# Designing a minibinder for a DUF7734 protein

How does a helical protein grip a surface that is half strand and half loop? This site on a DUF7734 domain-containing protein from Cyanophyceae presents aromatic and aliphatic side chains on its strands, next to a loop rich in proline. Prolines offer nonpolar rings and backbone carbonyls but no amide hydrogens, so a binder has to match both shape and an uneven supply of hydrogen-bond partners. All structures and outcomes here come from computer prediction, and none was measured in the lab.

Target sequence: MRALPWPLALERYSQDHPQEVLRVEVESEGESDLVLIYRGYSSSLRRPTPPDPEAAVIPPQARFLQLERLAAPYHPERSRVLAVYRNWGELTAWLAQEGIPVTE

Starting minibinder, 94 residues: NNKKLSKKTLLKIKEKQGKVLEDLFKERPEVSEKIKKNIRGTYLLMMEYAIKENVSVDELKELMKKLSAILAVHAGVDYDEAEKKFNDAIEEVQ

Predicted starting complex, target first:
């Protein structure tokens, strides 16, 4: 499998795991954002999601901060956390274990 | 070739799907207006894109899967329920 940019790798994982919701914290242009990924679709709580499939929800220059894997259905105040990945090394190791190589 | 939808047909679908969206929100009064506004904005952008690009039925259904996923994670809507209702609105116009 060809290596993917990390936001696409998360969408790939999510597409194959409809029982999970991914909650990812990113930083872009000095601001943090919380992006949810479910059934392969990313969305932001801060702004409307672009409809064009080529428009990125997570900007290409965004910095990965943290990922939580949650059990679906999503409950923002009572999330059932399955796993937490707190840095790039943990994220990429987990995705590699899932067979999803990430580009640097 | 997947059948492309006319602007007239897409506007009719938009009206019916807009009603579906508002009915789903009525069932979930605990969802904040900020979240509802965000989702309405996303829906409107999707329909503007669909009309501008003369999307096919299959392309519109893919947009509705995306909207249904957004509703599920941000508003607690059942994904399968939302997808079915949006697709039913497409079929009602056809």
């Amino acid at each position: 499998m060809r290596a993917l940019p990390w936001p696409l790798a998360l969408e790939r994982y999510s597409q194959d795991h409809p029982q999970e919701v991914l909650r990812v914290e990113v930083e872009s242009e000095g601001e943090s954002d919380l992006v949810l990924i479910y059934r392969g679709y990313s969305s932001s709580l801060r702004r409307p999601t672009p409809p064009d499939p080529e428009a990125a929800v997570i900007p290409p220059q965004a910095r990965f901060l943290q990922l939580e894997r949650l059990a679906a259905p999503y409950h923002p105040e009572r999330s059932r956390v399955l796993a937490v990945y707190r840095n790039w090394g943990e994220l990429t190791a987990w995705l590699a274990q899932e067979g999803i190589p990430v580009t640097e | 070739n997947n059948k492309k939808l006319s602007k007239k047909t897409l506007l009719k679908i938009k009206e019916k799907q807009g009603k579906v969206l508002e009915d789903l929100f009525k069932e979930r009064p605990e969802v904040s207006e900020k979240i509802k506004k965000n989702i309405r904005g996303t829906y409107l952008l999707m329909m503007e894109y669909a009309i501008k690009e003369n999307v096919s039925v299959d392309e519109l259904k893919e947009l509705m899967k995306k909207l249904s996923a957004i509703l599920a994670v941000h508003a607690g809507v059942d994904y399968d329920e939302a997808e079915k209702k949006f697709n039913d609105a497409i079929e009602e116009v056809q």

The binder's second helix lies along the target loop around Thr49 and Pro51, its third crosses the strands carrying target Tyr38 and Tyr41, and its fourth reaches target Tyr38 and Arg39. Each mutant is compared with the reference, meaning the best design so far. Substitutions always refer to the binder.

1. The first mutant is p.Gly41Lys, at a helix 2 glycine that only grazes target Pro48. The predicted effect is neutral, and the starting design remains the reference. Lysine makes just as little contact with the proline, so its long, charged side chain probably adds little to the interface.

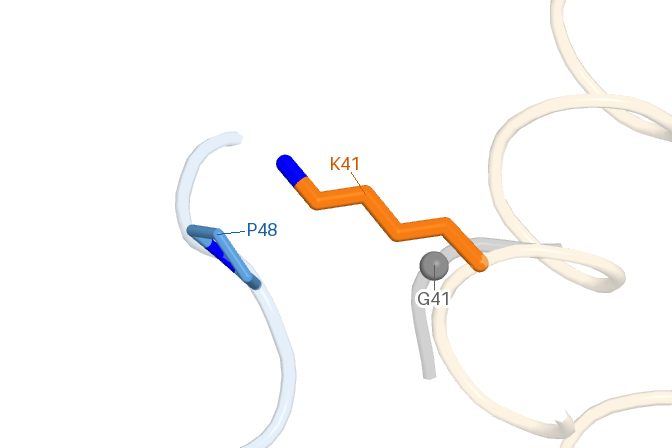
Binder p.Gly41Lys beside target Pro48, with the old residue in gray, the new side chain in orange and the target in blue. Each close-up shows one of several predicted models, with close polar atoms joined by dashes; the text follows the consensus of the predictions, so the two can differ.

2. In p.Tyr49Met, a flexible side chain replaces a helix 2 ring that rests against target Pro51, Asp52 and Pro53. The predicted effect is again neutral, so tyrosine stays. Methionine keeps only the Asp52 contact, and binder Thr42 and Ile70 lose interactions with target Thr49. Meanwhile, binder Leu63 reaches target Pro53, and binder Lys66 gains contact with target Pro51 and a hydrogen bond to the target's Asp52 backbone. The gains and losses may cancel.

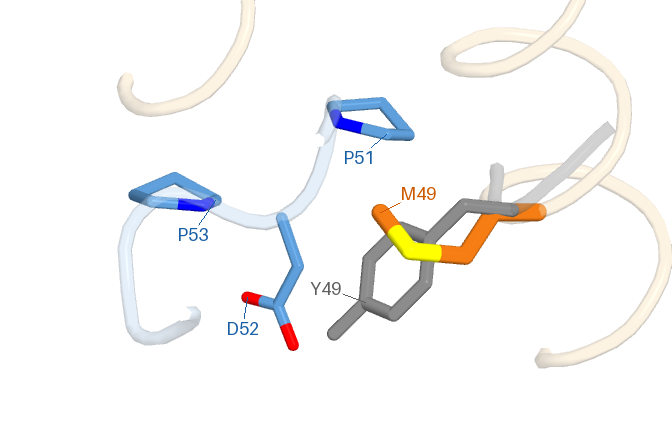
Binder p.Tyr49Met with target Pro51, Asp52 and Pro53.

3. On helix 3, p.Lys65Ile changes a lysine that lies against target Tyr41. The predicted effect is strongly negative, and the substitution is dropped. The mutant has no reliably modelled position on the target, so its contacts are unknown. One possibility is that lysine's flexible methylene chain follows the aromatic ring in a way that branched isoleucine cannot.

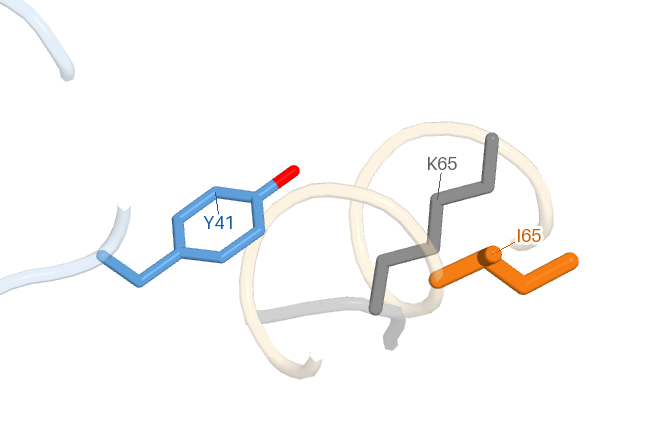
Binder p.Lys65Ile near target Tyr41, overlaid on the reference pose.

4. Binder Val73, also on helix 3, nestles among target Val21, Leu36, Tyr38 and Tyr74, and p.Val73Phe enlarges it. This has a large negative predicted effect, leaving the reference unchanged. No dependable arrangement of the complex emerges. Phenylalanine suits the hydrophobic character of this pocket, but is probably too big for it.

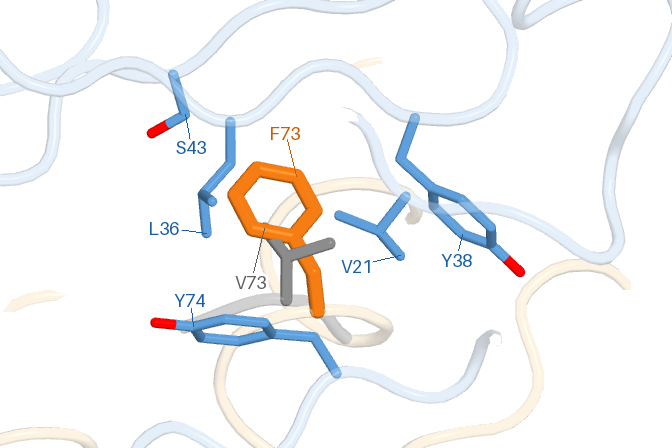
Binder p.Val73Phe among target Val21, Leu36, Tyr38, Ser43 and Tyr74.

5. The substitution p.Met46Ile alters a helix 2 methionine in contact with target Pro51. Its predicted effect is negative, and methionine is retained. Isoleucine touches the same proline, so the contacts do not explain the decline. An unbranched chain may simply adapt better to the ring.

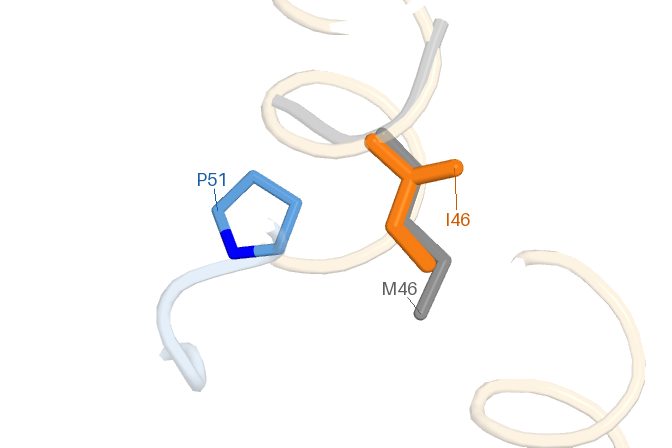
Binder p.Met46Ile next to target Pro51.

6. Next door, p.Leu45Asn puts a polar amide in place of a leucine that also leans on target Pro51. The predicted effect is neutral, and the reference stands. Asparagine maintains that contact, although binder Thr42 loses its hydrogen bond to the target's Thr49 backbone and binder Tyr49 leaves target Pro51. The interface seems able to absorb these losses.

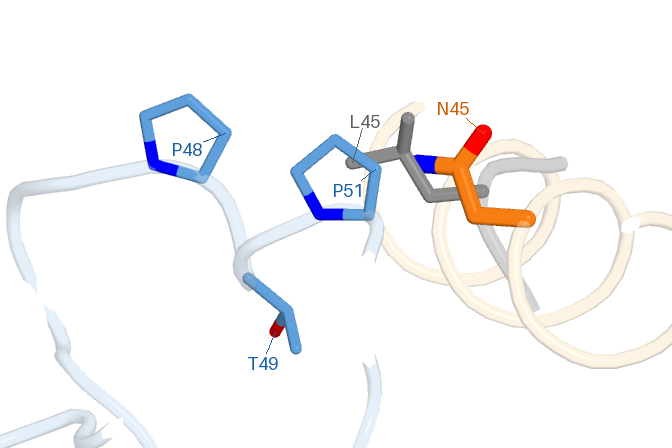
Binder p.Leu45Asn with target Pro48, Thr49 and Pro51.

7. Binder Thr42 on helix 2 sits against target Thr49 and hydrogen-bonds to its backbone, and p.Thr42Ile removes its hydroxyl. The prediction shows essentially no change, so the substitution is not kept. Isoleucine only brushes target Thr49, while binder Tyr49 loses contact with target Pro51 and binder Ile70 with target Thr49. The hydrogen bond appears dispensable in this setting.

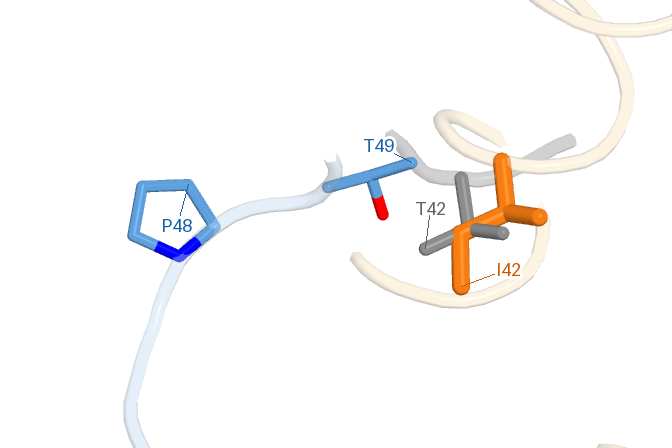
Binder p.Thr42Ile alongside target Pro48 and Thr49.

8. This mutant combines p.Lys65Tyr, at the lysine lying on target Tyr41, with p.Asp80Leu, at a helix 4 aspartate in marginal contact with target Arg39. Together they have a strongly negative predicted effect, and both are discarded. The binder cannot be placed with confidence. Mutant 3 makes the loss of binder Lys65 a reasonable suspect, but the two substitutions are not tested separately.

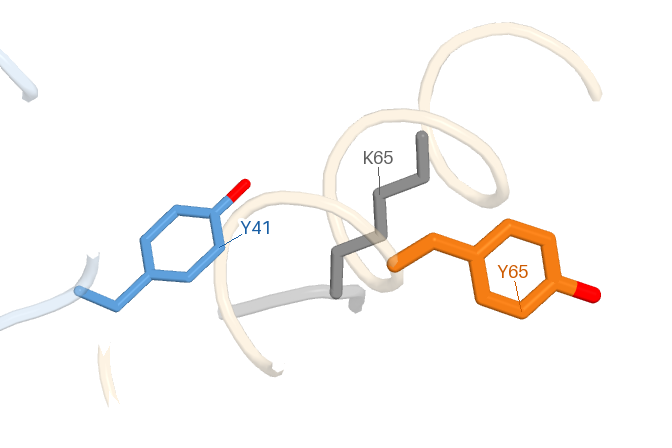
Binder p.Lys65Tyr near target Tyr41, superimposed on the reference pose.

9. With p.Ala69Trp, an indole replaces a helix 3 methyl group that meets target Tyr41. The predicted effect is negative by a wide margin, so alanine stays. The modelled complex is too uncertain to yield contacts. Alanine probably lets the helix approach the strands closely, leaving no room for tryptophan.

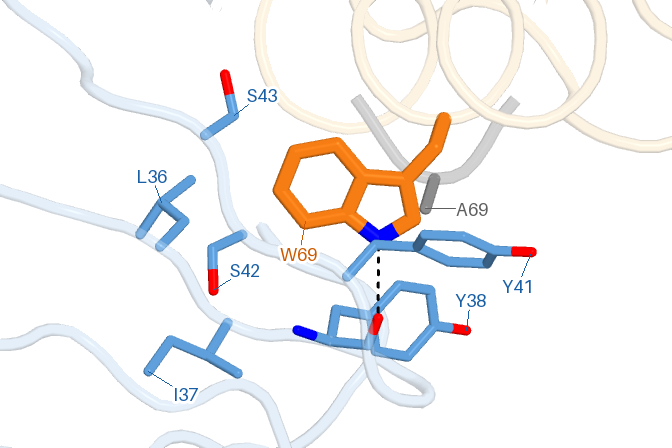
Binder p.Ala69Trp with target Leu36, Ile37, Tyr38, Tyr41, Ser42 and Ser43.

10. Binder Glu62 on helix 3 forms a hydrogen bond with target Tyr41, and p.Glu62Met makes this position uncharged. The predicted effect is positive, and the mutant becomes the reference. Methionine gives up the hydrogen bond and scarcely reaches the tyrosine, so the contacts do not account for the gain. A lower cost of shedding water at the interface is one possible explanation.

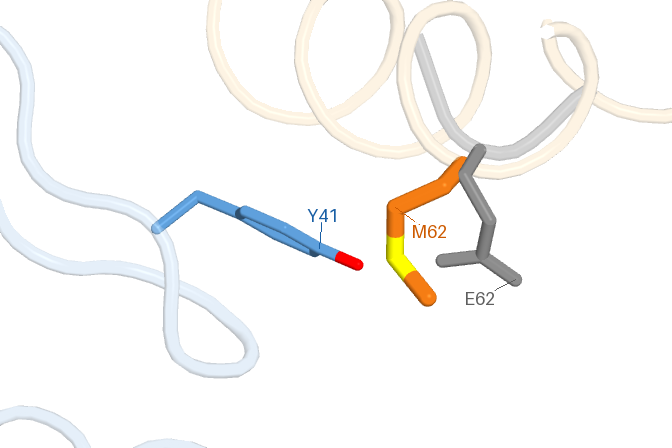
Binder p.Glu62Met beside target Tyr41.

11. The substitution p.Met47Ile falls on a helix 2 residue with no persistent target contact. It has a positive predicted effect and joins Met62 in the reference. Isoleucine makes no lasting contact either, but binder Asn38 now rests against target Arg47. The benefit may be indirect, perhaps through a small change in how helix 2 sits within the binder.

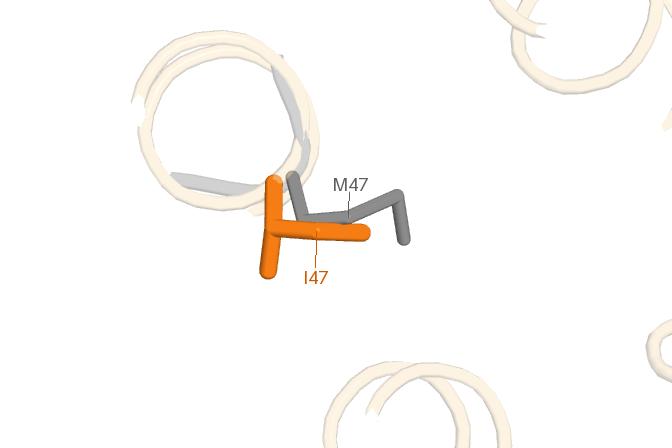
Binder p.Met47Ile, with no target residue near enough to draw.

12. Further along helix 2, p.Glu53Gly removes a side chain that does not consistently touch the target. Here the predicted effect is negative, and glutamate is kept. Glycine also stays clear of the target, while binder His74 loses contact with target Leu36. Because glycine tends to destabilize helices, a looser scaffold could be disturbing the interface from a distance.

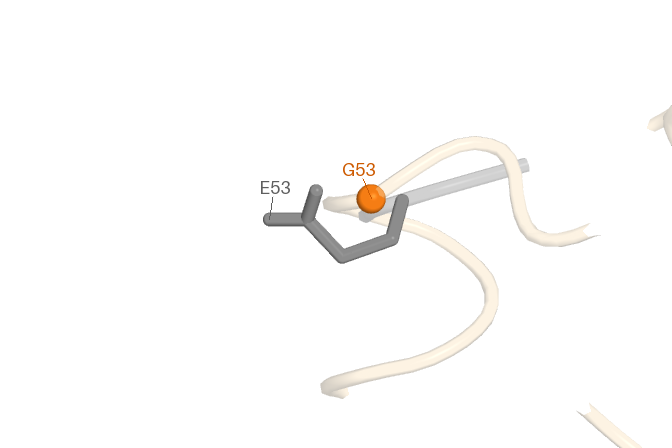
Binder p.Glu53Gly, with no target residue in drawing range.

13. The next mutant pairs p.Asn38Tyr with p.Ala69Val. Binder Asn38, on helix 2, hydrogen-bonds to the backbone of target Leu45 and Arg47 and lies against target Arg47 and Pro48, while binder Ala69 meets target Tyr41. The predicted effect is strongly negative, and neither substitution advances. There is no trustworthy pose to inspect. Both add bulk at close contacts, so either or both could cause crowding.

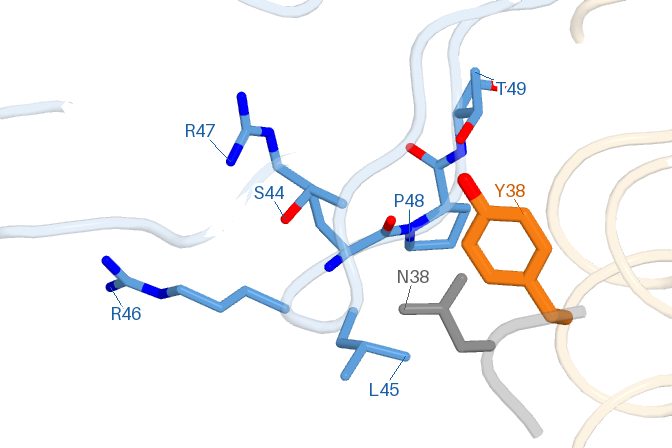
Binder p.Asn38Tyr laid onto the reference pose, beside the target loop from Ser44 to Thr49.

14. Here p.Gly41Ser accompanies p.Leu45Asn, changing the glycine that skims target Pro48 and the leucine on target Pro51. The pair has a negative predicted effect and is set aside. Serine finds no stable partner, while asparagine still meets target Pro51. Binder Asn38 stops packing against target Arg47, and binder Thr42 loses both its contact with target Pro48 and its hydrogen bond to the target's Thr49 backbone. Since p.Leu45Asn alone is neutral in an earlier reference, the cause could be the serine, the pairing or the changed background.

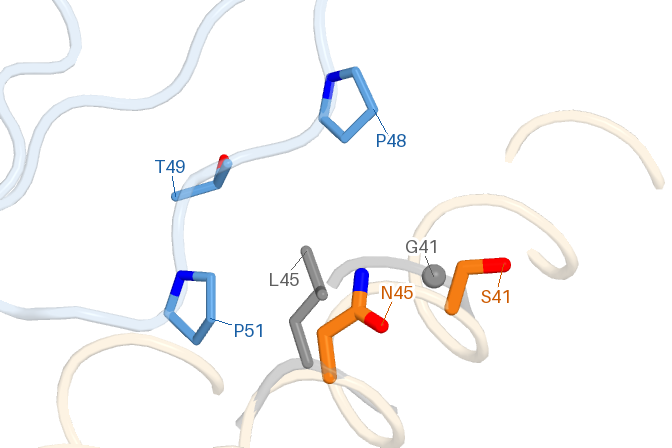
Binder p.Gly41Ser and p.Leu45Asn with target Pro48, Thr49 and Pro51.

15. This mutant carries p.Asn38Ile and the reversion p.Met62Glu. The asparagine bonds to the backbone of target Leu45 and Arg47 and contacts target Arg47 and Pro48, whereas the methionine just reaches target Tyr41. The predicted effect is positive, so the reference now has Ile38, Ile47 and the original Glu62. Binder Ile38 settles against target Leu45 and Arg47, binder Glu62 only grazes target Tyr41, and binder Val73 loses contact with target Tyr74. Nonpolar packing on the loop may outweigh the lost hydrogen bonds. That would fit mutant 10, where methionine is preferred at position 62, but neither substitution is isolated here.

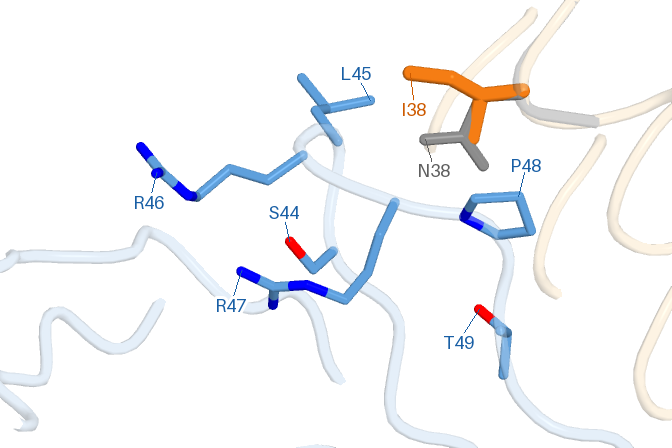
Binder p.Asn38Ile beside the target loop from Ser44 to Thr49.

16. The substitution p.Tyr49Phe removes the hydroxyl from a ring that, in the current reference, contacts target Pro51 and Asp52. Its predicted effect is neutral, and tyrosine remains. Phenylalanine preserves both contacts, suggesting that the hydroxyl contributes little. That agrees with the earlier tolerance of methionine.

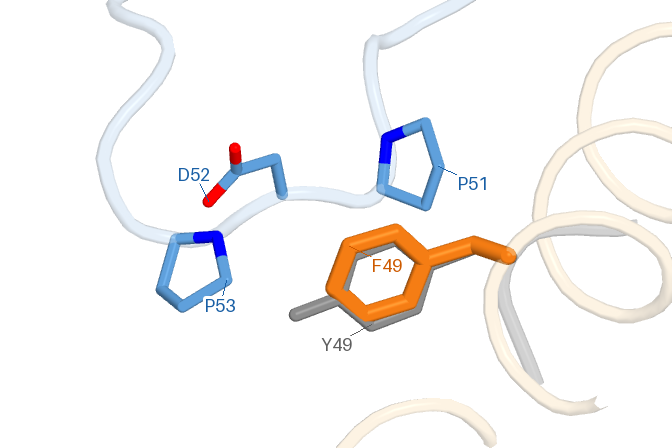
Binder p.Tyr49Phe with target Pro51, Asp52 and Pro53.

17. Binder Lys66 on helix 3 lies against target Tyr41 and hydrogen-bonds to the backbone of target Pro50, and p.Lys66Tyr makes it aromatic. The predicted effect is large and negative, so lysine is retained. Tyrosine contacts target Tyr41, Ser42 and Thr49 and bonds to the backbone of that serine, but the link to target Pro50 is gone. Lysine's bridge from the strand to this loop carbonyl may matter more than the added contacts.

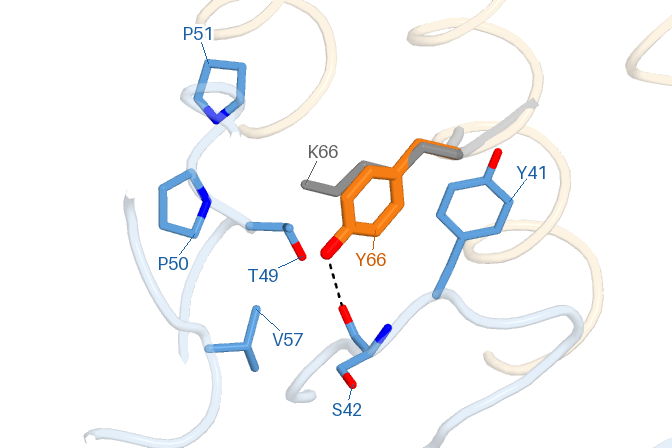
Binder p.Lys66Tyr among target Tyr41, Ser42, Thr49, Pro50, Pro51 and Val57.

18. With p.Gly41Ala, a methyl group is added to the helix 2 glycine at the edge of target Pro48. The predicted effect is positive, and the substitution enters the reference. Alanine fits against the proline, while binder Ile35 gains contact with target Leu45 and binder His74 with target Ser44. A compact, nonpolar, helix-favoring residue seems to suit this spot, where neither lysine nor serine makes the same contact.

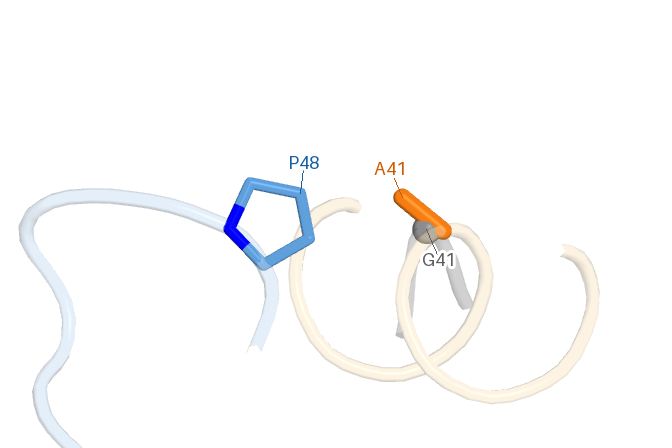
Binder p.Gly41Ala next to target Pro48.

The best design overall is mutant 18, which differs from the start by p.Asn38Ile, p.Gly41Ala and p.Met47Ile. Their combined predicted effect is strongly positive, and the interface is modelled with confidence.

Final sequence: NNKKLSKKTLLKIKEKQGKVLEDLFKERPEVSEKIKKIIRATYLLMIEYAIKENVSVDELKELMKKLSAILAVHAGVDYDEAEKKFNDAIEEVQ

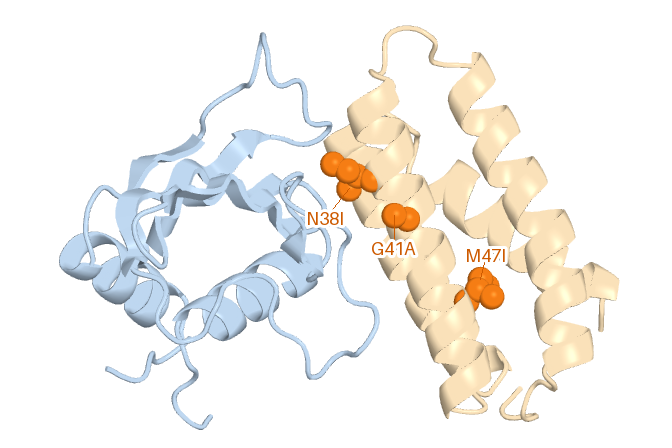
The final complex, with the target in pale blue, the binder in pale orange and side chains that differ from the start as orange spheres.

Against the target's strands, the predictions favor a close fit from helix 3. Binder Lys65, Lys66 and Ala69 gather around target Tyr41, with Lys66 also bonding to the target's Pro50 backbone, and binder Val73 occupies the pocket formed by target Val21, Leu36, Tyr38 and Tyr74. The preferred pattern is flexible lysines at 65 and 66 and small nonpolar residues at 69 and 73. Binder Ile70, Ala72, His74 and Tyr79 extend this surface but are untested, while position 62 does not appear to need its hydrogen bond.

Along the target's loop, the predictions favor modestly sized nonpolar side chains on helix 2: alanine at 41 against target Pro48, methionine over isoleucine at 46 against target Pro51, and probably isoleucine at 38 against target Leu45. Isoleucine is also preferred at binder position 47, without direct contact, and binder positions 42, 45 and 49 tolerate the single substitutions tried. The predictions argue against aromatic bulk at binder positions 66, 69 and 73, against replacing binder Lys65, against pairing serine at 41 with asparagine at 45, and against glycine at 53, even though that residue has no steady contact with the target.